# Swapping side chains on a minibinder for ferrous iron transport protein A

The binder covers a mixed surface of bacterial ferrous iron transport protein A: the exposed edge of a β-sheet, the helices beside it, and a loop containing glycine and proline. Nonpolar side chains and free backbone groups lie in the middle, with arginines and lysine around the rim.

Target sequence: MSRYRYFPLISAPPERKLRIVEVLGGHGLRKRLFDLGFHKGDEIILDARGLLRGPILVRSVSSDTVVAIGRGIAQKIMVEIISDEE

Starting binder, 92 residues: EITYEYYEVEFKDGNLYAVFILIEGDKVAKIYIYKDKDGNISSKIITSNGWELIEEVVDKDDNTLTEEFIDDDGKKVAILFEFEYDLKERLQ

Here is the predicted structure of the unmutated complex.
Amino acid sequence: MSRYRYFPLISAPPERKLRIVEVLGGHGLRKRLFDLGFHKGDEIILDARGLLRGPILVRSVSSDTVVAIGRGIAQKIMVEIISDEE
Amino acid sequence: EITYEYYEVEFKDGNLYAVFILIEGDKVAKIYIYKDKDGNISSKIITSNGWELIEEVVDKDDNTLTEEFIDDDGKKVAILFEFEYDLKERLQ
């Protein structure tokens, strides 16, 4: 039904600026992400260094906070590429 | 620049589930994460230099663990990890 307007963070290209569109987890997960500065509308960048195995490394553009996010959680964070040049 | 190493360890005698090693220059934090068969999560944290644990949250409703650290310069880094009760669920 939905078009590919957004996709899970685990599938996002590294070193690209992304915007969090939606977090699909329960209240606890959304609260933890919110407290870390990772909520709907926030801009983040996925670091290439942790992409193939294990958690992924993500940095908030606005807060400069770095979070190592487990792969299960990364599938619940829906993002879009912030592309003015695409 | 913050880097990390992550080791997902299959369960054995000690219920060790995962080890995180966070590195920024000469600062190291080792986070040993345990999960028993009832789903109880615990951690042991060993820091070497310059990093201080400021918050740890275990959320059983979402099966998550958050560890937050701050260094001498006020920089923050965190892990946010979801524990699966059974690793097979990731393959199905």
């Amino acid at each position: 039904m939905s078009r590919y307007r957004y996709f899970p963070l685990i599938s996002a290209p590294p070193e690209r600026k992304l915007r969090i569109v939606e977090v699909l987890g329960g209240h606890g997960l959304r609260k933890r992400l919110f407290d870390l500065g990772f909520h709907k509308g926030d801009e983040i960048i996925l670091d290439a260094r942790g992409l193939l195995r294990g958690p992924i490394l993500v940095r908030s553009v606005s807060s400069d906070t770095v979070v190592a996010i487990g792969r299960g959680i990364a599938q619940k964070i829906m993002v879009e590429i912030i592309s003015d040049e695409e | 620049e913050i880097t990390y190493e992550y080791y997902e360890v299959e369960f054995k005698d000690g219920n060790l589930y995962a080890v995180f090693i966070l590195i920024e220059g000469d600062k190291v934090a080792k986070i040993y994460i345990y999960k028993d068969k009832d789903g109880n999560i615990s951690s042991k944290i060993i820091t070497s230099n310059g990093w201080e644990l400021i918050e740890e949250v275990v959320d059983k409703d979402d099966n998550t663990l958050t560890e937050e650290f701050i260094d001498d310069d006020g920089k923050k880094v965190a892990i946010l990890f979801e524990f699966e009760y059974d690793l097979k669920e990731r393959l199905q």

Every structure here is computed, and each effect on binding is a judgment drawn from those predictions, not a measurement. All swaps are in the binder, and each design is built on and compared with the running best, initially the starting binder.

## Glu1→Ala + Ile2→Tyr + Ala78→Leu + Leu80→Phe

These swaps are expected to hurt binding. In the starting binder, Ala78 and Leu80 lie in an edge strand whose backbone hydrogen-bonds to target Val66, Ala68 and Gly70. Larger side chains might crowd this pairing, but the variant cannot be placed reliably, so the cause stays open.

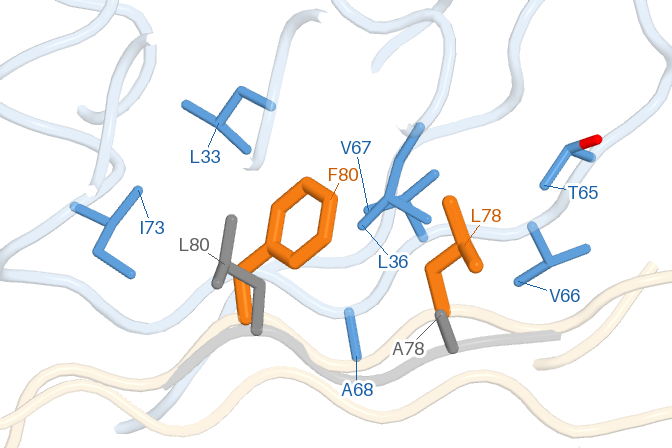
Leu80→Phe and Ala78→Leu near target Leu33, Leu36, Val67 and Ile73, with old side chains gray, new ones orange and target residues blue. Here and below, any dashes link polar atoms that lie close in one sampled model; a bond that most other predictions lack is treated as absent in the text.

## Phe20→Val + Lys76→Tyr + Ala78→Leu + Leu80→Met

Here the combination is expected to hurt badly. Binder Phe20 rests on target Pro55, which a small valine might not reach, and the edge strand again takes a leucine at 78. With no dependable model of the complex, neither explanation can be checked.

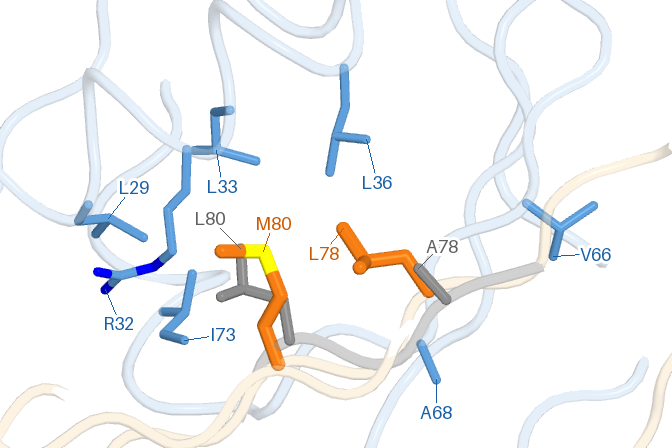
Leu80→Met and Ala78→Leu near target Leu29, Leu33, Leu36 and Ile73.

## Asp59→Ser + Ile79→His

This pair is also expected to hurt. Binder Asp59 only grazes target Gly28, while Ile79 lies against target Ala68. Histidine is more polar and less suited to a strand than isoleucine, which may matter, though the new binding arrangement is uncertain.

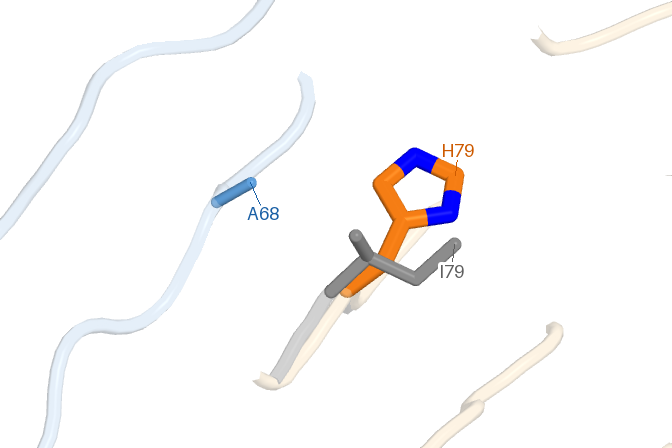
Ile79→His beside target Ala68.

## Thr3→Trp + Val57→Asp + Asp59→Gln + Ile79→Tyr

Together, these are expected to hurt considerably. Binder Thr3, Val57 and Ile79 originally meet target Arg49, Arg32 and Ala68, respectively. The swaps add bulky rings and put a charge in a strand, and the variant finds no convincing position on the target.

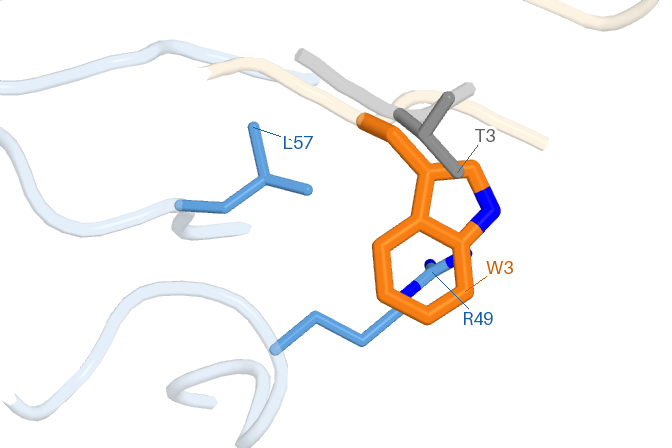
Thr3→Trp near target Arg49 and Leu57, with the variant laid onto the earlier design's pose.

## Ile2→Trp + Tyr6→Trp + Asp62→Gln + Phe81→Met

The prediction is that these swaps hurt. Binder Asp62 hydrogen-bonds to the backbone of target Gly28 and Leu29 at the start of a helix, where negative charge is generally welcome. Glutamine lacks that charge, but the placement is unreliable, and the changes facing target Val66 and Pro55 could matter as much.

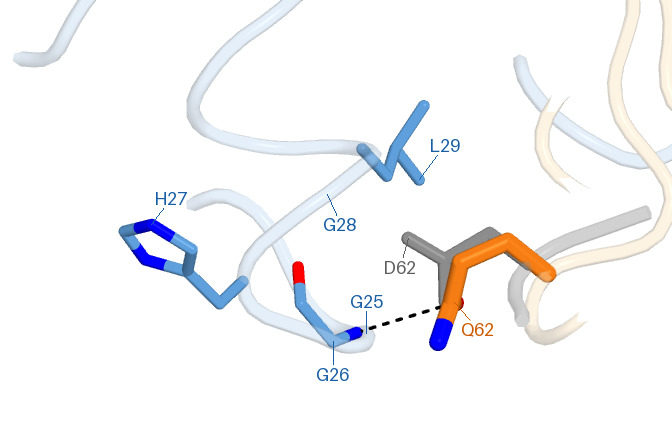
Asp62→Gln beside target Gly26, His27, Gly28 and Leu29.

## Ile2→Leu + Phe20→Leu + Ala78→Phe + Arg90→Gln

This set, too, is expected to hurt. Binder Ala78 sits against target Val67, where a phenyl ring may not fit. Once more, a design that enlarges this residue has no trustworthy docked structure, although other swaps always accompany the change.

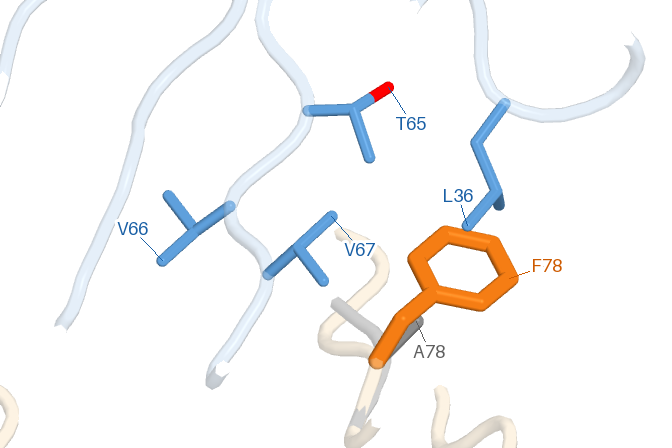
Ala78→Phe near target Leu36, Thr65, Val66 and Val67.

## Tyr4→Arg + Glu68→Ala

The two swaps are expected to hurt. Binder Tyr4 hydrogen-bonds to the backbone of target Pro55 and leans on target Leu57, whereas arginine holds no lasting contact. Binder Tyr6 also leaves the target as Glu5 and Tyr7 come in, suggesting that the first strand shifts. Binder position 68 only brushes target Leu36 either way.

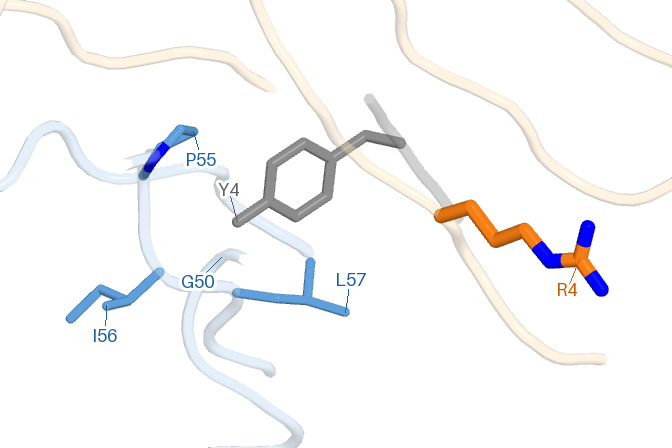
Tyr4→Arg near target Gly50, Pro55 and Leu57.

## Asp62→Glu + Phe81→Leu

This pair is expected to help, and the design becomes the running best. Binder Glu62 keeps the hydrogen bonds to target Gly28 and Leu29 and also reaches target Gly26. Binder Leu81 stays on target Pro55 but gives up Gly70. The longer acid may cap the helix more comfortably, though the two contributions cannot be separated.

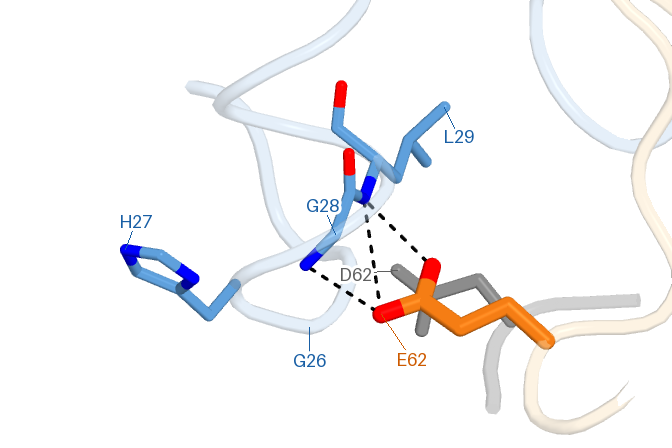
Asp62→Glu beside target Gly26, His27, Gly28 and Leu29.

## Glu62→Arg + Leu80→Met

These changes are expected to hurt. Binder Arg62 lets go of the helix end, consistent with its positive side chain being unable to accept backbone hydrogen bonds. Binder Met80 preserves the strand pairing but trades target Leu29 and Ile73 for Leu36 and Val67. Either change could be costly.

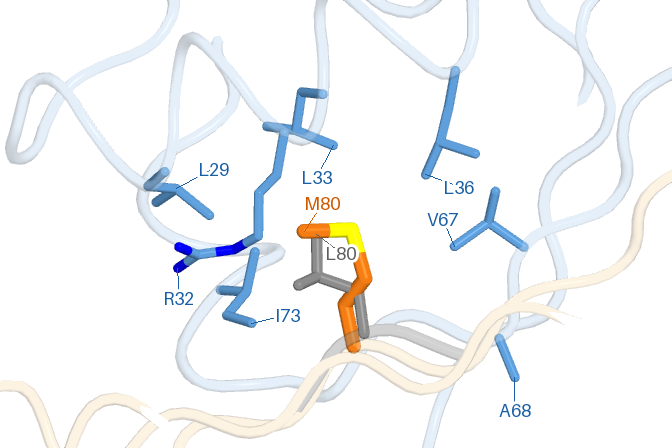
Leu80→Met among target Leu29, Leu33, Leu36, Val67 and Ile73.

## Ile2→Asn + Tyr4→Lys + Tyr6→Glu + Ile79→Leu

The four swaps are expected to hurt severely. Binder Ile2, Tyr4 and Tyr6 cover target Val66, Leu57, Pro55 and Gly54, and all become polar or charged. Losing that nonpolar cover is a plausible cause, but the modelled complex is too uncertain to show it.

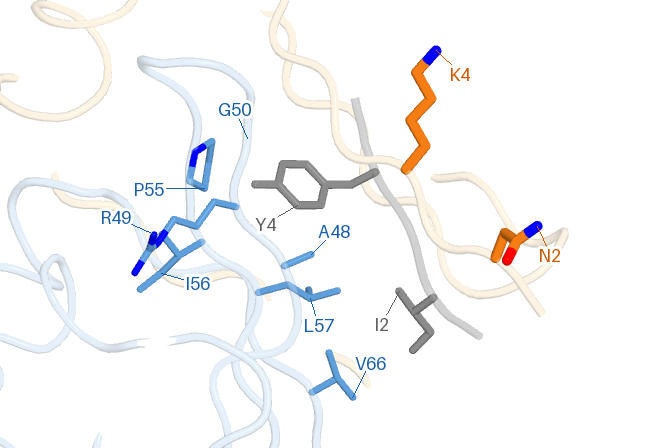
Tyr4→Lys and Ile2→Asn near target Pro55, Leu57 and Val66, with the variant laid onto the earlier design's pose.

## Ile2→Phe + Glu68→Arg + Leu81→Gln + Glu89→Lys

This design is expected to hurt binding by a wide margin. Binder Phe2 adds target Leu57 to its Val66 contact, and binder Arg68 still meets target Leu36. However, polar Gln81 only skims target Pro55, and Lys89 loses the faint contact with target Arg71. Added positive charge may suit this arginine-lined surface poorly.

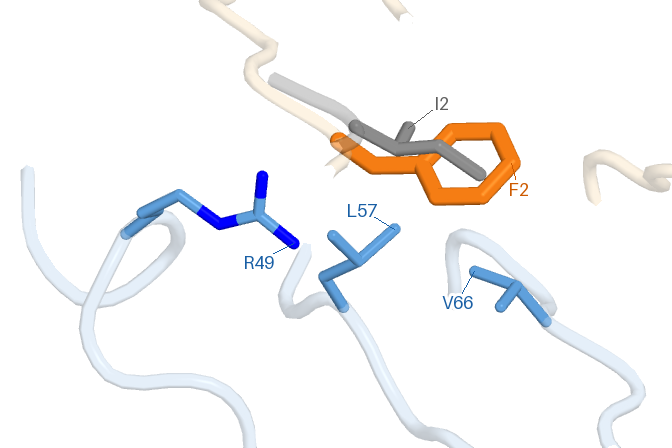
Ile2→Phe near target Arg49, Leu57 and Val66.

## Thr3→Val + Glu5→Leu + Val28→Thr + Tyr34→Thr

These swaps are expected to help, and all four pass into the running best. Previously without steady contacts, binder positions 3 and 5 now put valine on target Val66 and leucine on target Pro55. Binder Tyr7 gains a hydrogen bond to the backbone of target Gly54, while Ile2 leaves Val66 and Tyr4 leaves Pro55.

The first strand thus appears to present different residues, with the new nonpolar ones suiting the patch. Binder positions 28 and 34 stay off the target, so any effect of theirs is presumably indirect.

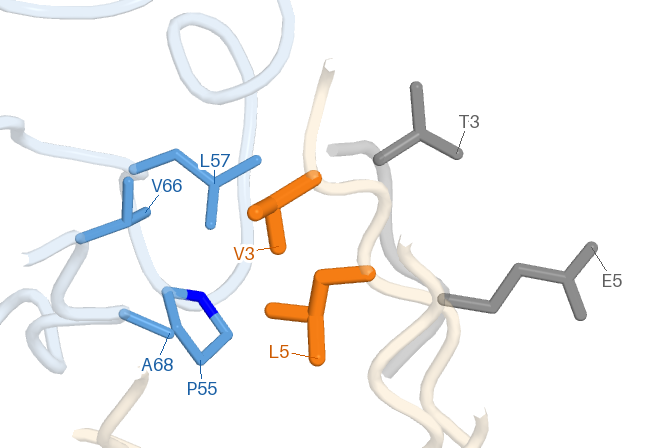
Thr3→Val and Glu5→Leu near target Pro55, Leu57, Val66 and Ala68.

## Val3→Thr + Glu89→Ala

Restoring threonine alongside this alanine is expected to hurt. Binder Thr3 leaves target Val66 and merely brushes Arg49, while Ala89 loses the light contacts with target Arg53, Gly54 and Arg71. This fits a preference for valine over its polar lookalike, without isolating it.

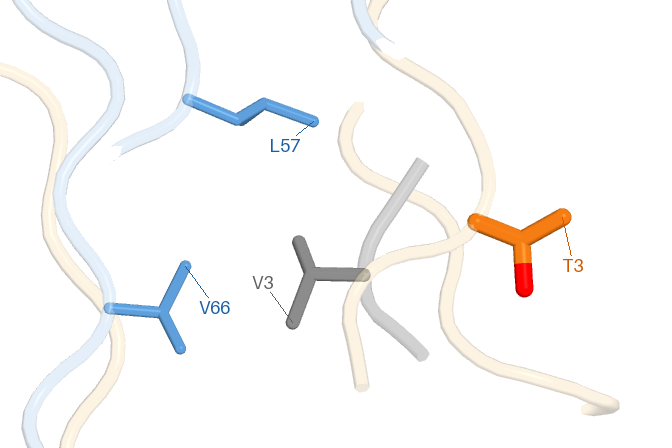
Val3→Thr near target Leu57 and Val66.

## Leu80→Gln + Glu89→Gln

The two glutamines are expected to hurt greatly. Binder Gln80 retains the backbone hydrogen bonds and still meets target Leu33 and Ile73, while Gln89 has no stable partner. The small change in contacts does not explain so large a drop. A polar amide among nonpolar neighbours may be the problem.

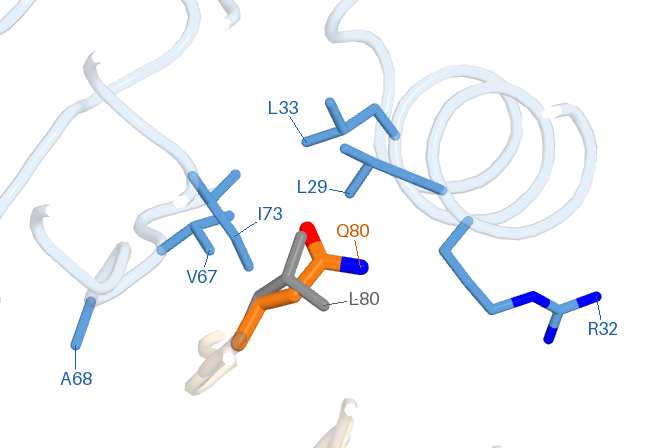
Leu80→Gln among target Leu29, Leu33, Val67 and Ile73.

## Glu89→Leu + Arg90→Ile

This pair is expected to help greatly and joins the running best. Both residues lie in the binder's helix and previously made only glancing contacts. Leu89 now settles against target Arg53 and Arg71, and Ile90 covers target Gly54. Elsewhere, binder Glu62 gains a hydrogen bond to the backbone of target His27, and Leu81 leaves target Pro55.

Arginine has a hydrocarbon stem, and glycine leaves its backbone exposed, so both can accommodate a nonpolar partner. That may explain the joint gain, along with removing a positive charge near the target's arginines.

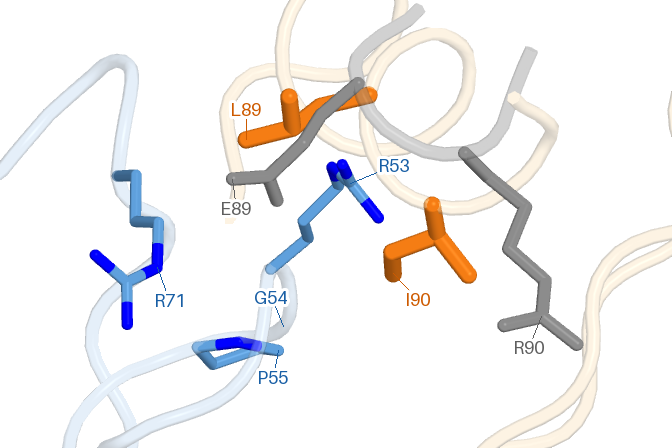
Glu89→Leu and Arg90→Ile near target Arg53, Gly54, Pro55 and Arg71.

## Ile79→Leu + Glu82→Ala

These swaps are expected to make little difference, and they are not carried forward. Binder Leu79 keeps the contact with target Ala68, which binder Leu5 now touches too. Binder Ala82 meets target Gly72, giving up the Ile73 contact and the salt bridge to target Lys76. That bridge appears dispensable, unless the other changes offset its loss.

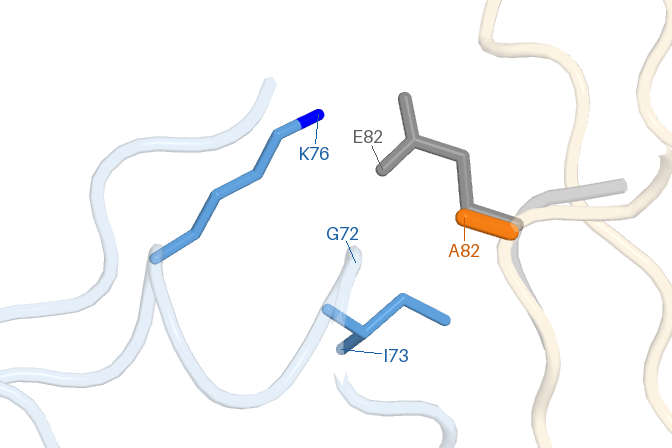
Glu82→Ala near target Gly72, Ile73 and Lys76.

## The final binder and the target's preferences

The best design overall carries Thr3→Val + Glu5→Leu + Val28→Thr + Tyr34→Thr + Asp62→Glu + Phe81→Leu + Glu89→Leu + Arg90→Ile. It is predicted to bind far better than the starting binder, with a confidently modelled interface.

Final sequence: EIVYLYYEVEFKDGNLYAVFILIEGDKTAKIYITKDKDGNISSKIITSNGWELIEEVVDKDENTLTEEFIDDDGKKVAILLEFEYDLKLILQ

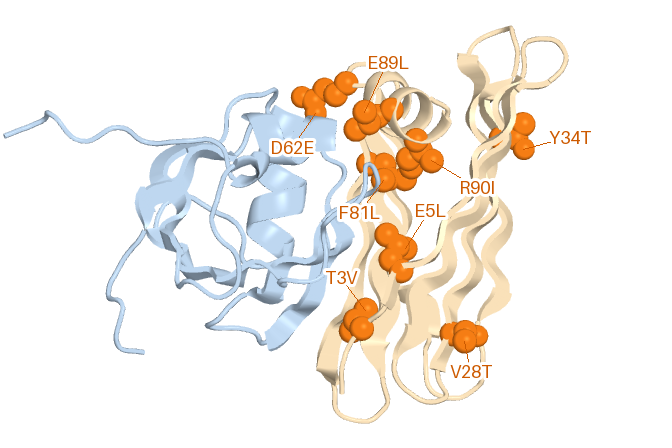
The whole final complex, with the target pale blue, the binder pale orange and side chains that differ from the start as orange spheres.

The predictions favor a binder strand paired with the target's backbone from Val66 to Gly70. Along it, they favor a small residue at binder position 78, isoleucine or leucine at 79, and leucine at 80 against target Leu33 and Ile73.

Around that strand, they favor nonpolar cover: binder Val3 on target Val66, Leu5, Tyr7 and Phe20 on target Pro55, and Leu89 and Ile90 over target Arg53, Arg71 and Gly54. Polar groups fit where they meet backbone, as binder Glu62 does at target His27 and Leu29, and binder Asp86 at target Arg71 and Gly72.

Because swaps always come in groups, the cautions are inferences. The predictions argue against bulk at binder position 78, large rings at 79, replacing Leu80, losing the acid at 62, making the nonpolar contacts polar, and adding positive charge near the target's arginines.